# Antibody Fv variants against the molybdopterin synthase sulfur carrier subunit

The target is the molybdopterin synthase sulfur carrier subunit: MPVTVRYFAGARAAAGVDSETRDAGTLDELVGQLVASHGERLEKVLTACSFLVDGTSTRDRSLALAPGAVVDVLPPFAGG

The starting Fv, numbered sequentially along each chain: VH: QVQLVQSGAEVKKPGSSVKVSCKASGYTSDDPIDSWVRQAPGQGLEWMGRILPVFGITNYAQKFQGRVTITADKSTSTAYMELSSLRSEDTAVYYCARAEEGSPSGTAMGYWGQGTTVTVSS VL: QSVLTQPPSASGTPGQRVTISCSGSSSNMGNDYVNWYQQLPGTAPKLLIYDANERPRGVPDRFSGSKSGTSASLAISGLQSEDEADYYCAALDLSSKEVVFGGGIKLTVL

Modelled complex:
């Protein structure tokens, strides 16, 4: 089951899409795939953004992603 | 494009609360970020906090933590800022502002309301 | 005292280029989320520059921004009398988790 990524606010503008799916086992792996696909503008956004994984805020980029997980890319400080 | 219209001026007594509204009209985003900034007479700009209405997530400046509450009603496209335990030092113009769509941080305030004057006097 | 430091005033003559500075710390100026606002007397602030050097639609290209280390600059070329206003820098402080402003700088056009 792929991971679903949803982009909000400036992250959506940087990515050029509202959402996408990826095969990734960790948040760090996911971020690497997104940077590789979308380039420097999204990379800058992801440096300071907040993540929700299945609605739960995280700062741990090594976090394992369950199959079918939903990752929200939010502005800095959203969710703490 | 988007227009932010705030509620009218208020005169309040010390110890009371004020709630200022900010209604968005025109073209609007599905995931707005709304901030509140105040300016005391002859003074600079002071950030109070913000809300991400889609998630109900708020962030407050430390100075106002415990006295400010920012809310939003998505069905009416209206944000609110309530400041409690008012003092004379809270006399200011209060602005709502909406983030510029291209701002990744949501802190570039591209659209501003007209301001609401709140006067706190006994 | 404002968190970001701006000189209290600056001046220039029509046609001149002026530069307005803003300095902070690594926690608020270590990222590119630095914004500049113009405030004409009696009006709400207007966004001039966001993310250090991006110009919103409708802002003339004679306004430009730059950032180096913990300092940011707003440059105004071809200075006009209507540029007489207060100018504020703002930044996202990742340590205090809030937006912080400079104290503002009054630009006089002589």
């Amino acid at each position: 089951m792929p991971v679903t990524v949803r982009y909000f606010a400036g992250a959506r503008a940087a990515a050029g899409v509202d959402s996408e799916t990826r095969d990734a086992g960790t948040l760090d792996e996911l971020v690497g795939q997104l940077v590789a696909s979308h380039g420097e503008r999204l990379e800058k956004v992801l440096t300071a953004c907040s993540f929700l994984v299945d609605g739960t805020s995280t700062r741990d980029r090594s976090l394992a992603l369950a199959p079918g997980a939903v990752v929200d890319v939010l502005p800095p400080f959203a969710g703490g | 494009q988007v227009q932010l219209v705030q509620s009218g001026a208020e005169v309040k007594k010390p110890g009371s609360s004020v709630k200022v509204s900010c209604k968005a009209s025109g073209y609007t985003s599905d995931d707005p970020i709304d901030s509140w900034v105040r300016q005391a007479p002859g003074q600079g700009l002071e950030w109070m906090g913000r809300i991400l209405p889609v998630f109900g997530i708020t962030n407050y400046a430390q100075k106002f933590q415990g006295r400010v509450t920012i809310t939003a009603d998505k069905s009416t496209s209206t944000a609110y800022m309530e400041l409690s335990s008012l003092r004379s030092e809270d006399t200011a113009v209060y602005y709502c502002a909406r983030a510029e769509e291209g701002s990744p941080s949501g802190t570039a305030m591209g659209y501003w309301g007209q301001g609401t004057t709140v006067t706190v006097s006994s | 005292q404002s968190v970001l430091t701006q000189p209290p005033s600056a001046s220039g003559t029509p046609g001149q280029r002026v530069t307005i500075s803003c300095s902070g710390s690594s926690s608020n100026m270590g990222n590119d989320y630095v914004n500049w606002y113009q405030q004409l007397p009696g009006t709400a602030p207007k966004l001039l520059i966001y993310d250090a050097n991006e110009r919103p639609r409708g802002v003339p290209d004679r306004f430009s921004g730059s950032k180096s280390g913990t300092s940011a600059s707003l440059a105004i070329s071809g200075l006009q009398s209507e540029d007489e206003a207060d100018y504020y820098c703002a930044a996202l402080d990742l340590s205090s988790k809030e937006v912080v402003f400079g104290g503002g700088i009054k630009l006089t056009v002589l």

All structures and outcomes are computed predictions, with nothing measured in the lab.

## 1. Heavy-chain D31I and L52F

In the starting Fv, heavy-chain D31 touches target F8, hydrogen-bonds to the A9 backbone and forms a salt bridge with R12, while heavy-chain L52 rests on target P75. If we introduce D31I and L52F, we see looser predicted binding. The mutant cannot be placed reliably. Isoleucine can make neither of the aspartate's polar interactions, a plausible cost, although the two mutations are not separated here.

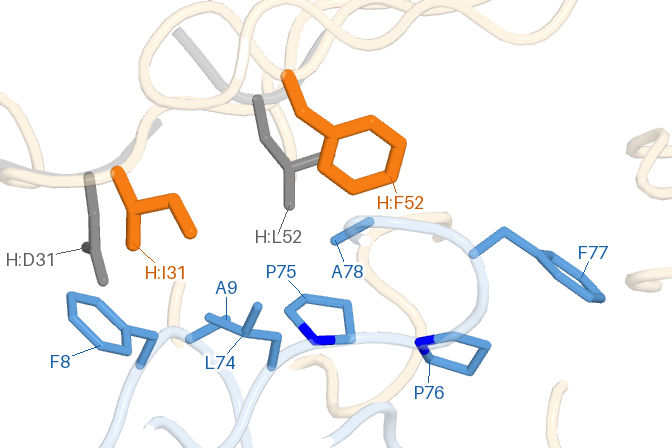
Heavy-chain D31I and L52F near target F8, A9 and L74 to A78, with old side chains gray, new ones orange and target residues blue. Throughout, dashed lines are the polar contacts of just the one model drawn; the description keeps to bonds found in a majority of the models.

## 2. Heavy-chain S29R and E101R

Heavy-chain S29 has no consistent target contact, and heavy-chain E101 only grazes target A9, G10 and A13. With S29R and E101R, predicted binding comes out weaker than for the starting Fv. No dependable complex emerges. The added positive charge may be unwelcome near target R12.

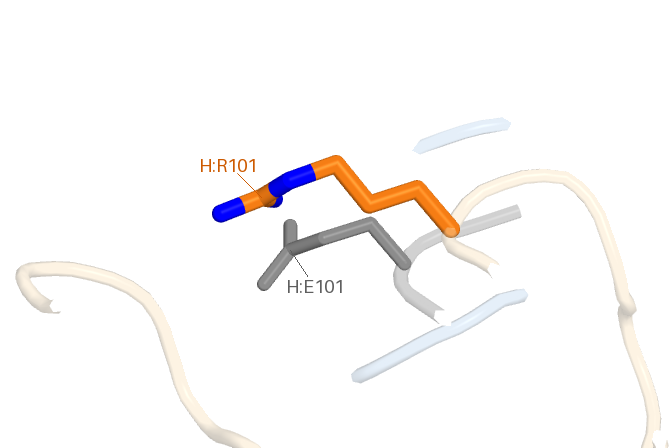
Heavy-chain E101R, with no target residue close enough to draw.

## 3. Heavy-chain P104L and light-chain L92D

Heavy-chain P104 lies against target V45, and light-chain L92 against target P76 and F77. Together, P104L and L92D make for a better predicted binder, which becomes the current lead. Heavy-chain L104 still meets target V45, light-chain D92 keeps only target F77, and heavy-chain R50 now reaches that ring too. Leucine may fit the target helix better, or the aspartate may help position R50.

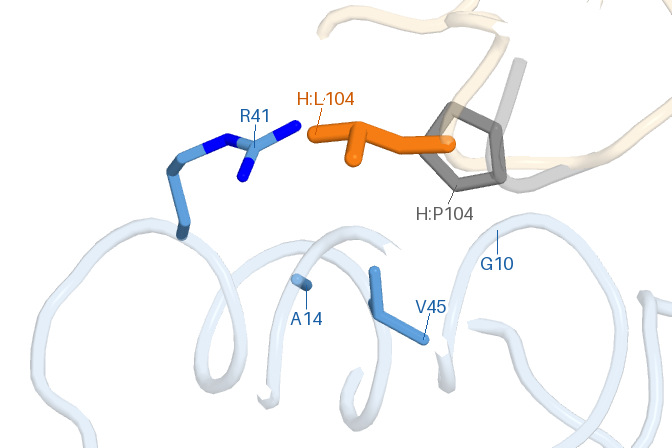
Heavy-chain P104L among target G10, A14, R41 and V45.

## 4. Heavy-chain I33D and light-chain Y33E

Heavy-chain I33 contacts target P75, while light-chain Y33 touches target A48 and P76 and hydrogen-bonds to the K44 backbone. If we introduce I33D and Y33E, we see far looser predicted binding. The mutant's position is uncertain. Both mutations put carboxylates against nonpolar surface, where shedding water is probably costly.

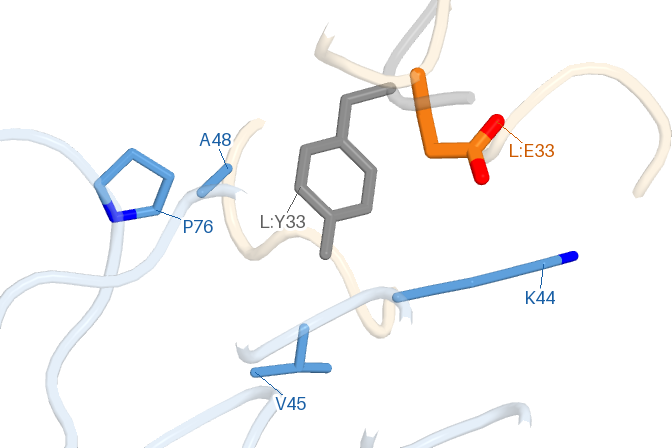
Light-chain Y33E laid onto the current lead's pose, beside target K44, V45, A48 and P76.

## 5. Heavy-chain L52K and S103R

Heavy-chain L52 sits on target P75, and heavy-chain S103 brushes target G10. With L52K and S103R, modelled binding comes out far weaker than for the current lead. There is no trustworthy geometry to inspect. Lysine probably suits the nonpolar proline ring poorly, and arginine may crowd the target near G10.

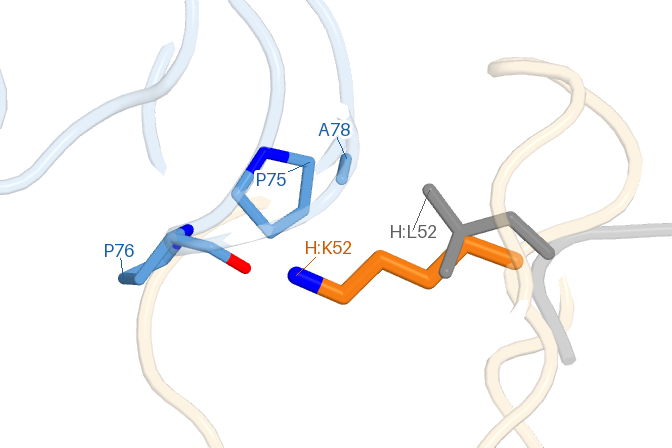
Heavy-chain L52K laid onto the current lead's pose, near target P75, P76 and A78.

## 6. Heavy-chain S105E and light-chain D92L

Heavy-chain S105 touches target P76, and light-chain D92 touches target F77. Against the target, S105E and D92L make for a worse predicted binder. The glutamate stays on P76 and the restored leucine covers P76 and F77, but heavy-chain R50 loses F77. This fits a supporting role for the aspartate, though a charge against P76 could also be responsible.

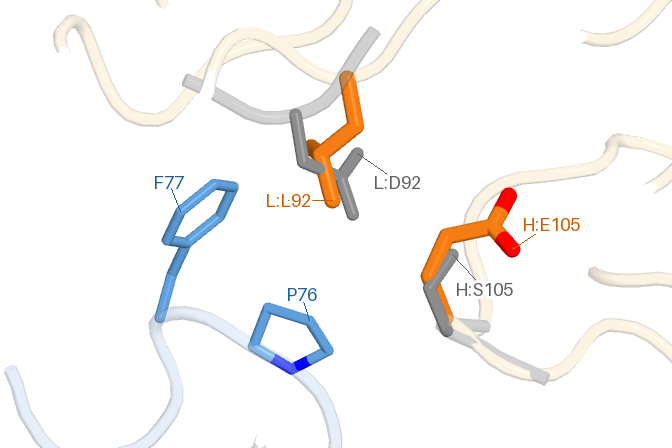
Light-chain D92L and heavy-chain S105E beside target P76 and F77.

## 7. Heavy-chain S105Y

Heavy-chain S105, next to target P76, now changes alone. If we introduce S105Y, predicted binding holds about steady, and the current lead keeps serine. The tyrosine meets target K44, while heavy-chain I57 and L104 gain target G79 and A14, respectively. Light-chain Y33 loses its hydrogen bond, and light-chain L94 leaves target F77. The gains and losses appear to cancel.

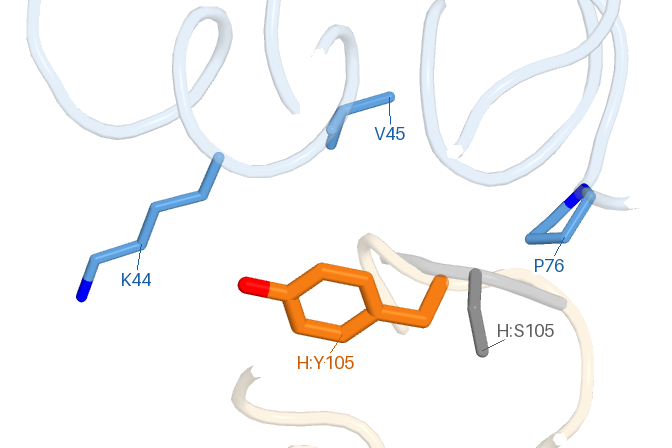
Heavy-chain S105Y with target K44, V45 and P76.

## 8. Heavy-chain L104Q

Heavy-chain L104 presses against target V45. With L104Q, computed binding comes out far weaker than for the current lead. The complex cannot be modelled with confidence. Glutamine is close to leucine in size but polar, suggesting that this site favors a nonpolar side chain.

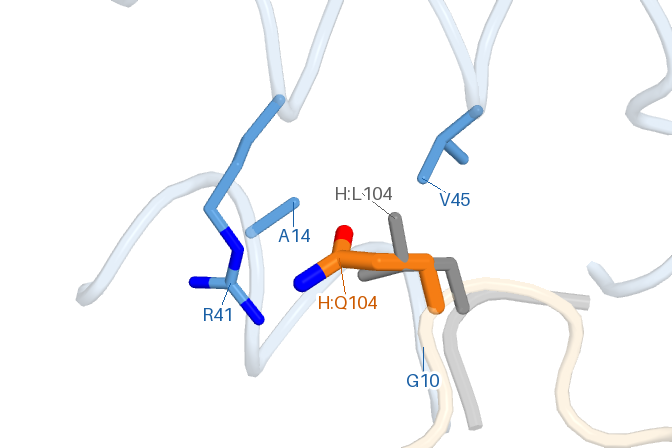
Heavy-chain L104Q laid onto the current lead's pose, among target G10, A14, R41 and V45.

## 9. Heavy-chain I33P and light-chain E98K

Heavy-chain I33 rests on target P75, while light-chain E98 only skims target F77. Together, I33P and E98K make for a worse predicted binder. The lysine remains marginal, and the proline has no lasting contact. Heavy-chain L52, V54 and T107 gain target A78, F8 and F77, respectively, but heavy-chain D31, R50 and N59 all lose hydrogen bonds to the target backbone. Proline may reshape CDR-H1 and shift the interface.

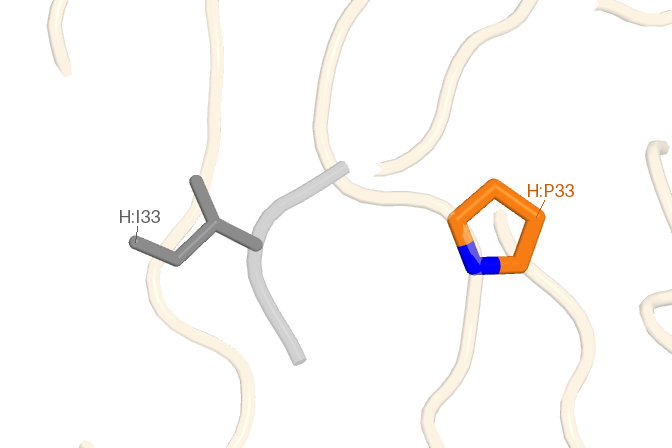
Heavy-chain I33P with the old binder laid onto the new pose and no target residue near enough to draw.

## 10. Heavy-chain F55V and light-chain K97L

Heavy-chain F55 spans target F8 and L74, and light-chain K97 lies along target F77. If we introduce F55V and K97L, we see looser modelled binding. The leucine keeps F77, but the valine scarcely reaches L74. Heavy-chain V54 picks up target F8, while heavy-chain S105 leaves target P76, and heavy-chain R50 and light-chain Y33 lose their hydrogen bonds. Valine is probably too small to replace the ring, though its effect is not isolated.

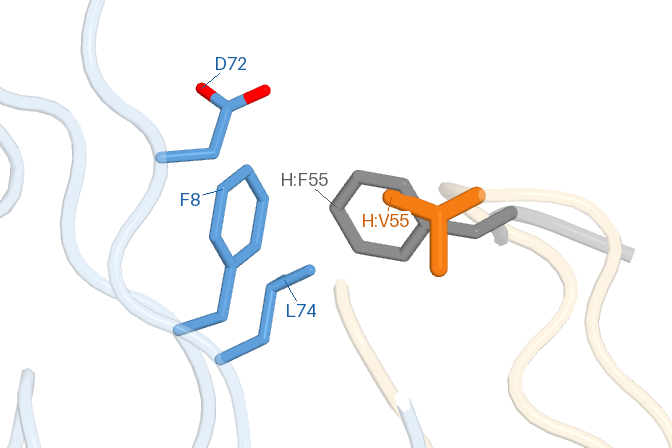
Heavy-chain F55V facing target F8, D72 and L74.

## 11. Light-chain D92W

Light-chain D92 borders target F77. With D92W, predicted binding comes out far weaker than for the current lead. No reliable placement results. The indole may be too bulky here, and any polar support from the aspartate is gone.

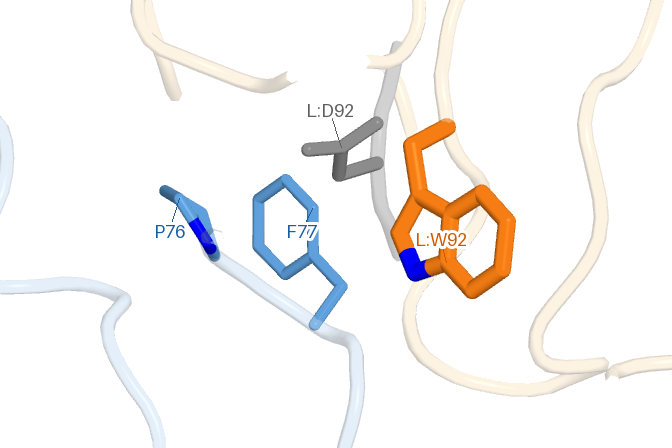
Light-chain D92W beside target P76 and F77.

## 12. Heavy-chain V54L

Heavy-chain V54 makes no persistent contact in the current lead. Against the target, V54L makes for a better predicted binder and is carried forward. The leucine reaches target F8 with no other contact changing. Its extra carbon likely extends the hydrophobic surface that neighboring heavy-chain F55 presents to this strand.

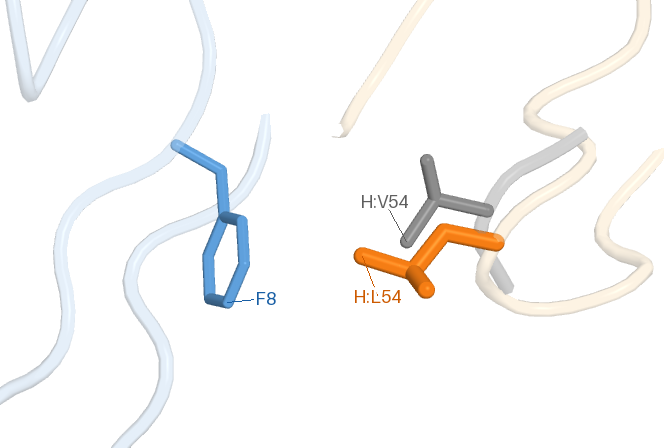
Heavy-chain V54L next to target F8.

## 13. Heavy-chain E101H and light-chain D92Y

Heavy-chain E101 grazes target A13, and light-chain D92 contacts target F77. If we introduce E101H and D92Y, we see far looser computed binding. The histidine finds no regular partner. The tyrosine covers target P76 and F77, but light-chain L94 and K97 both lose F77. Given the result for D92W, a large aromatic here probably crowds its neighbors, although E101H may contribute.

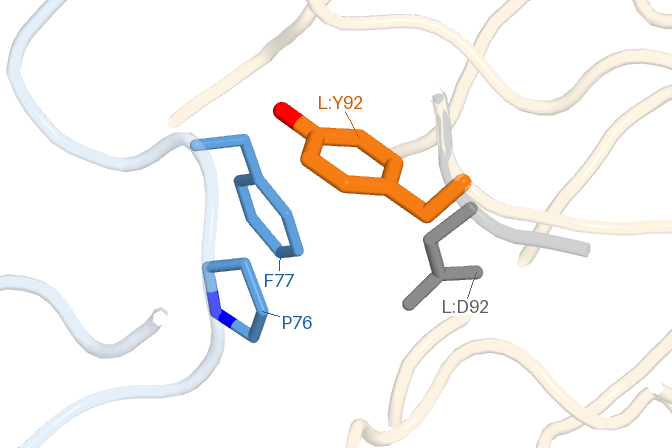
Light-chain D92Y with target P76 and F77.

## 14. Heavy-chain L52F and light-chain Y33F

Heavy-chain L52 touches target P75, and light-chain Y33 hydrogen-bonds to the target K44 backbone. With L52F and Y33F, predicted binding comes out stronger than for the current lead, and both are kept. Heavy-chain F52 retains target P75, light-chain F33 lies against target K44 and A48, and heavy-chain D31 loses target F8. Nonpolar packing may outweigh the lost hydrogen bond, but neither mutation can be credited alone. That L52F is tolerated here points to D31I as the likelier liability in mutant 1.

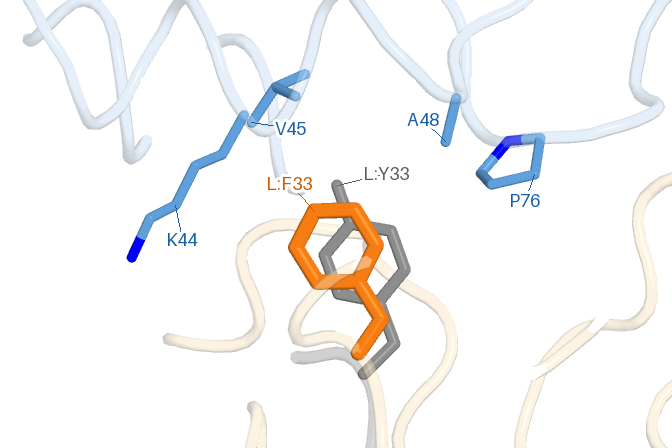
Light-chain Y33F near target K44, V45, A48 and P76.

## 15. Light-chain K97F

Light-chain K97 touches target F77 and sits close to target R59, another positive charge. Against the target, K97F makes for a better predicted binder, which becomes the current lead. The ring contacts target P76, F77 and A78. Target R41 gains a hydrogen bond with the heavy-chain G102 backbone and a salt bridge with light-chain E54, while target F77 loses its backbone hydrogen bond to heavy-chain N59 and its contact with light-chain D92. Broader packing and relief of charge repulsion probably both help.

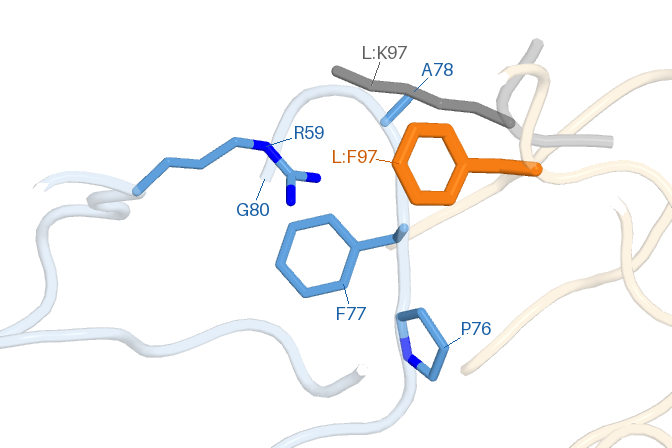
Light-chain K97F among target R59, P76, F77, A78 and G80.

## 16. Heavy-chain I57M and L104P

Heavy-chain I57 now touches target F77, and heavy-chain L104 spans target R41, K44 and V45. If we introduce I57M and L104P, we see far looser predicted binding. The methionine adds target L52 and L74. The proline touches target A14 and R41 and makes a backbone hydrogen bond with A11, but leaves K44 and V45.

Heavy-chain F52 trades target P75 for F8, heavy-chain S105 loses target P76, and heavy-chain F55 and light-chain L94 gain target D72 and A48, respectively. The interface seems to slide into a poorer fit, which either mutation could cause.

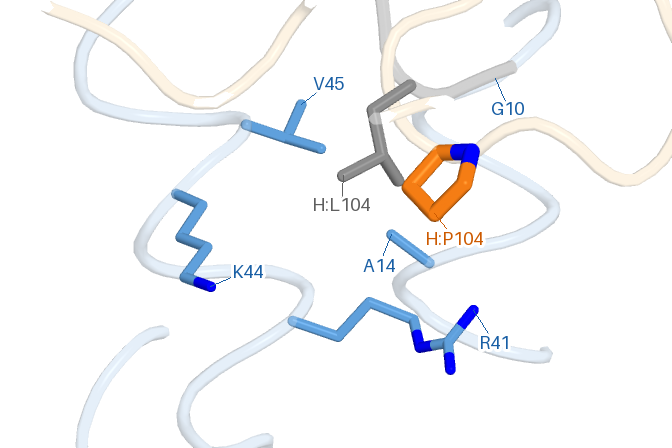
Heavy-chain L104P with target G10, A14, R41, K44 and V45.

## 17. Heavy-chain L54V and L104W

Heavy-chain L54 contacts target F8, and heavy-chain L104 contacts target R41, K44 and V45. With L54V and L104W, modelled binding comes out far weaker than for the current lead. The valine loses F8, the tryptophan settles on target V45, C49 and P76, and the salt bridge from light-chain E54 to target R41 disappears. Undoing V54L probably explains part of the drop, and tryptophan may be too large for the leucine's site.

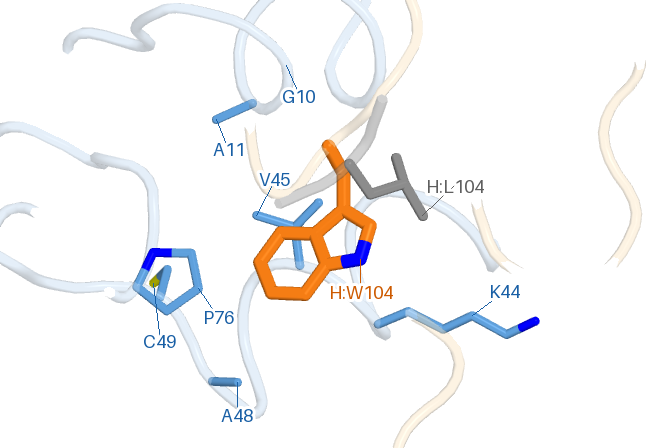
Heavy-chain L104W near target K44, V45, A48, C49 and P76.

## Final design and target preferences

Mutant 15 is the best overall and is predicted to bind far better than the starting Fv. It carries heavy-chain L52F, V54L and P104L with light-chain Y33F, L92D and K97F.

Its sequence is: VH: QVQLVQSGAEVKKPGSSVKVSCKASGYTSDDPIDSWVRQAPGQGLEWMGRIFPLFGITNYAQKFQGRVTITADKSTSTAYMELSSLRSEDTAVYYCARAEEGSLSGTAMGYWGQGTTVTVSS VL: QSVLTQPPSASGTPGQRVTISCSGSSSNMGNDFVNWYQQLPGTAPKLLIYDANERPRGVPDRFSGSKSGTSASLAISGLQSEDEADYYCAADDLSSFEVVFGGGIKLTVL

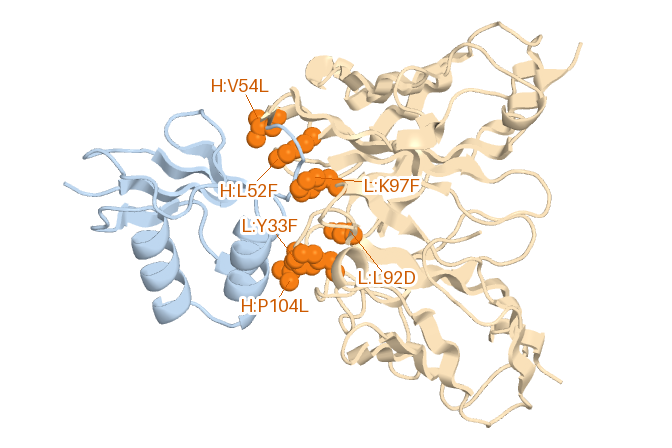
The final complex, with the target pale blue, the binder pale orange and side chains that differ from the start as orange spheres.

The predictions favor nonpolar side chains of fitting size on three target surfaces. The strand residues F8, L52 and L74 take aromatic rings and a leucine, supplied by heavy-chain F52, F55 and L54. The loop from P75 to A78 is covered by heavy-chain I33, F52 and I57 and light-chain L94 and F97. The helix from R41 to A48 favors a medium aliphatic residue at heavy-chain 104 and an aromatic at light-chain 33.

Polar contacts border these surfaces. Heavy-chain D31, light-chain E54 and light-chain D32 form salt bridges with target R12, R41 and K44, respectively, and heavy-chain R50 hydrogen-bonds to the target P76 backbone.

Single mutations argue against glutamine at heavy-chain 104, tryptophan in place of the small light-chain D92, and lysine at light-chain 97. Less directly, paired mutations suggest that the predictions also disfavor charges facing target P75 or A48, proline at heavy-chain 33, a small residue at heavy-chain 55, and loss of the acid at heavy-chain 31.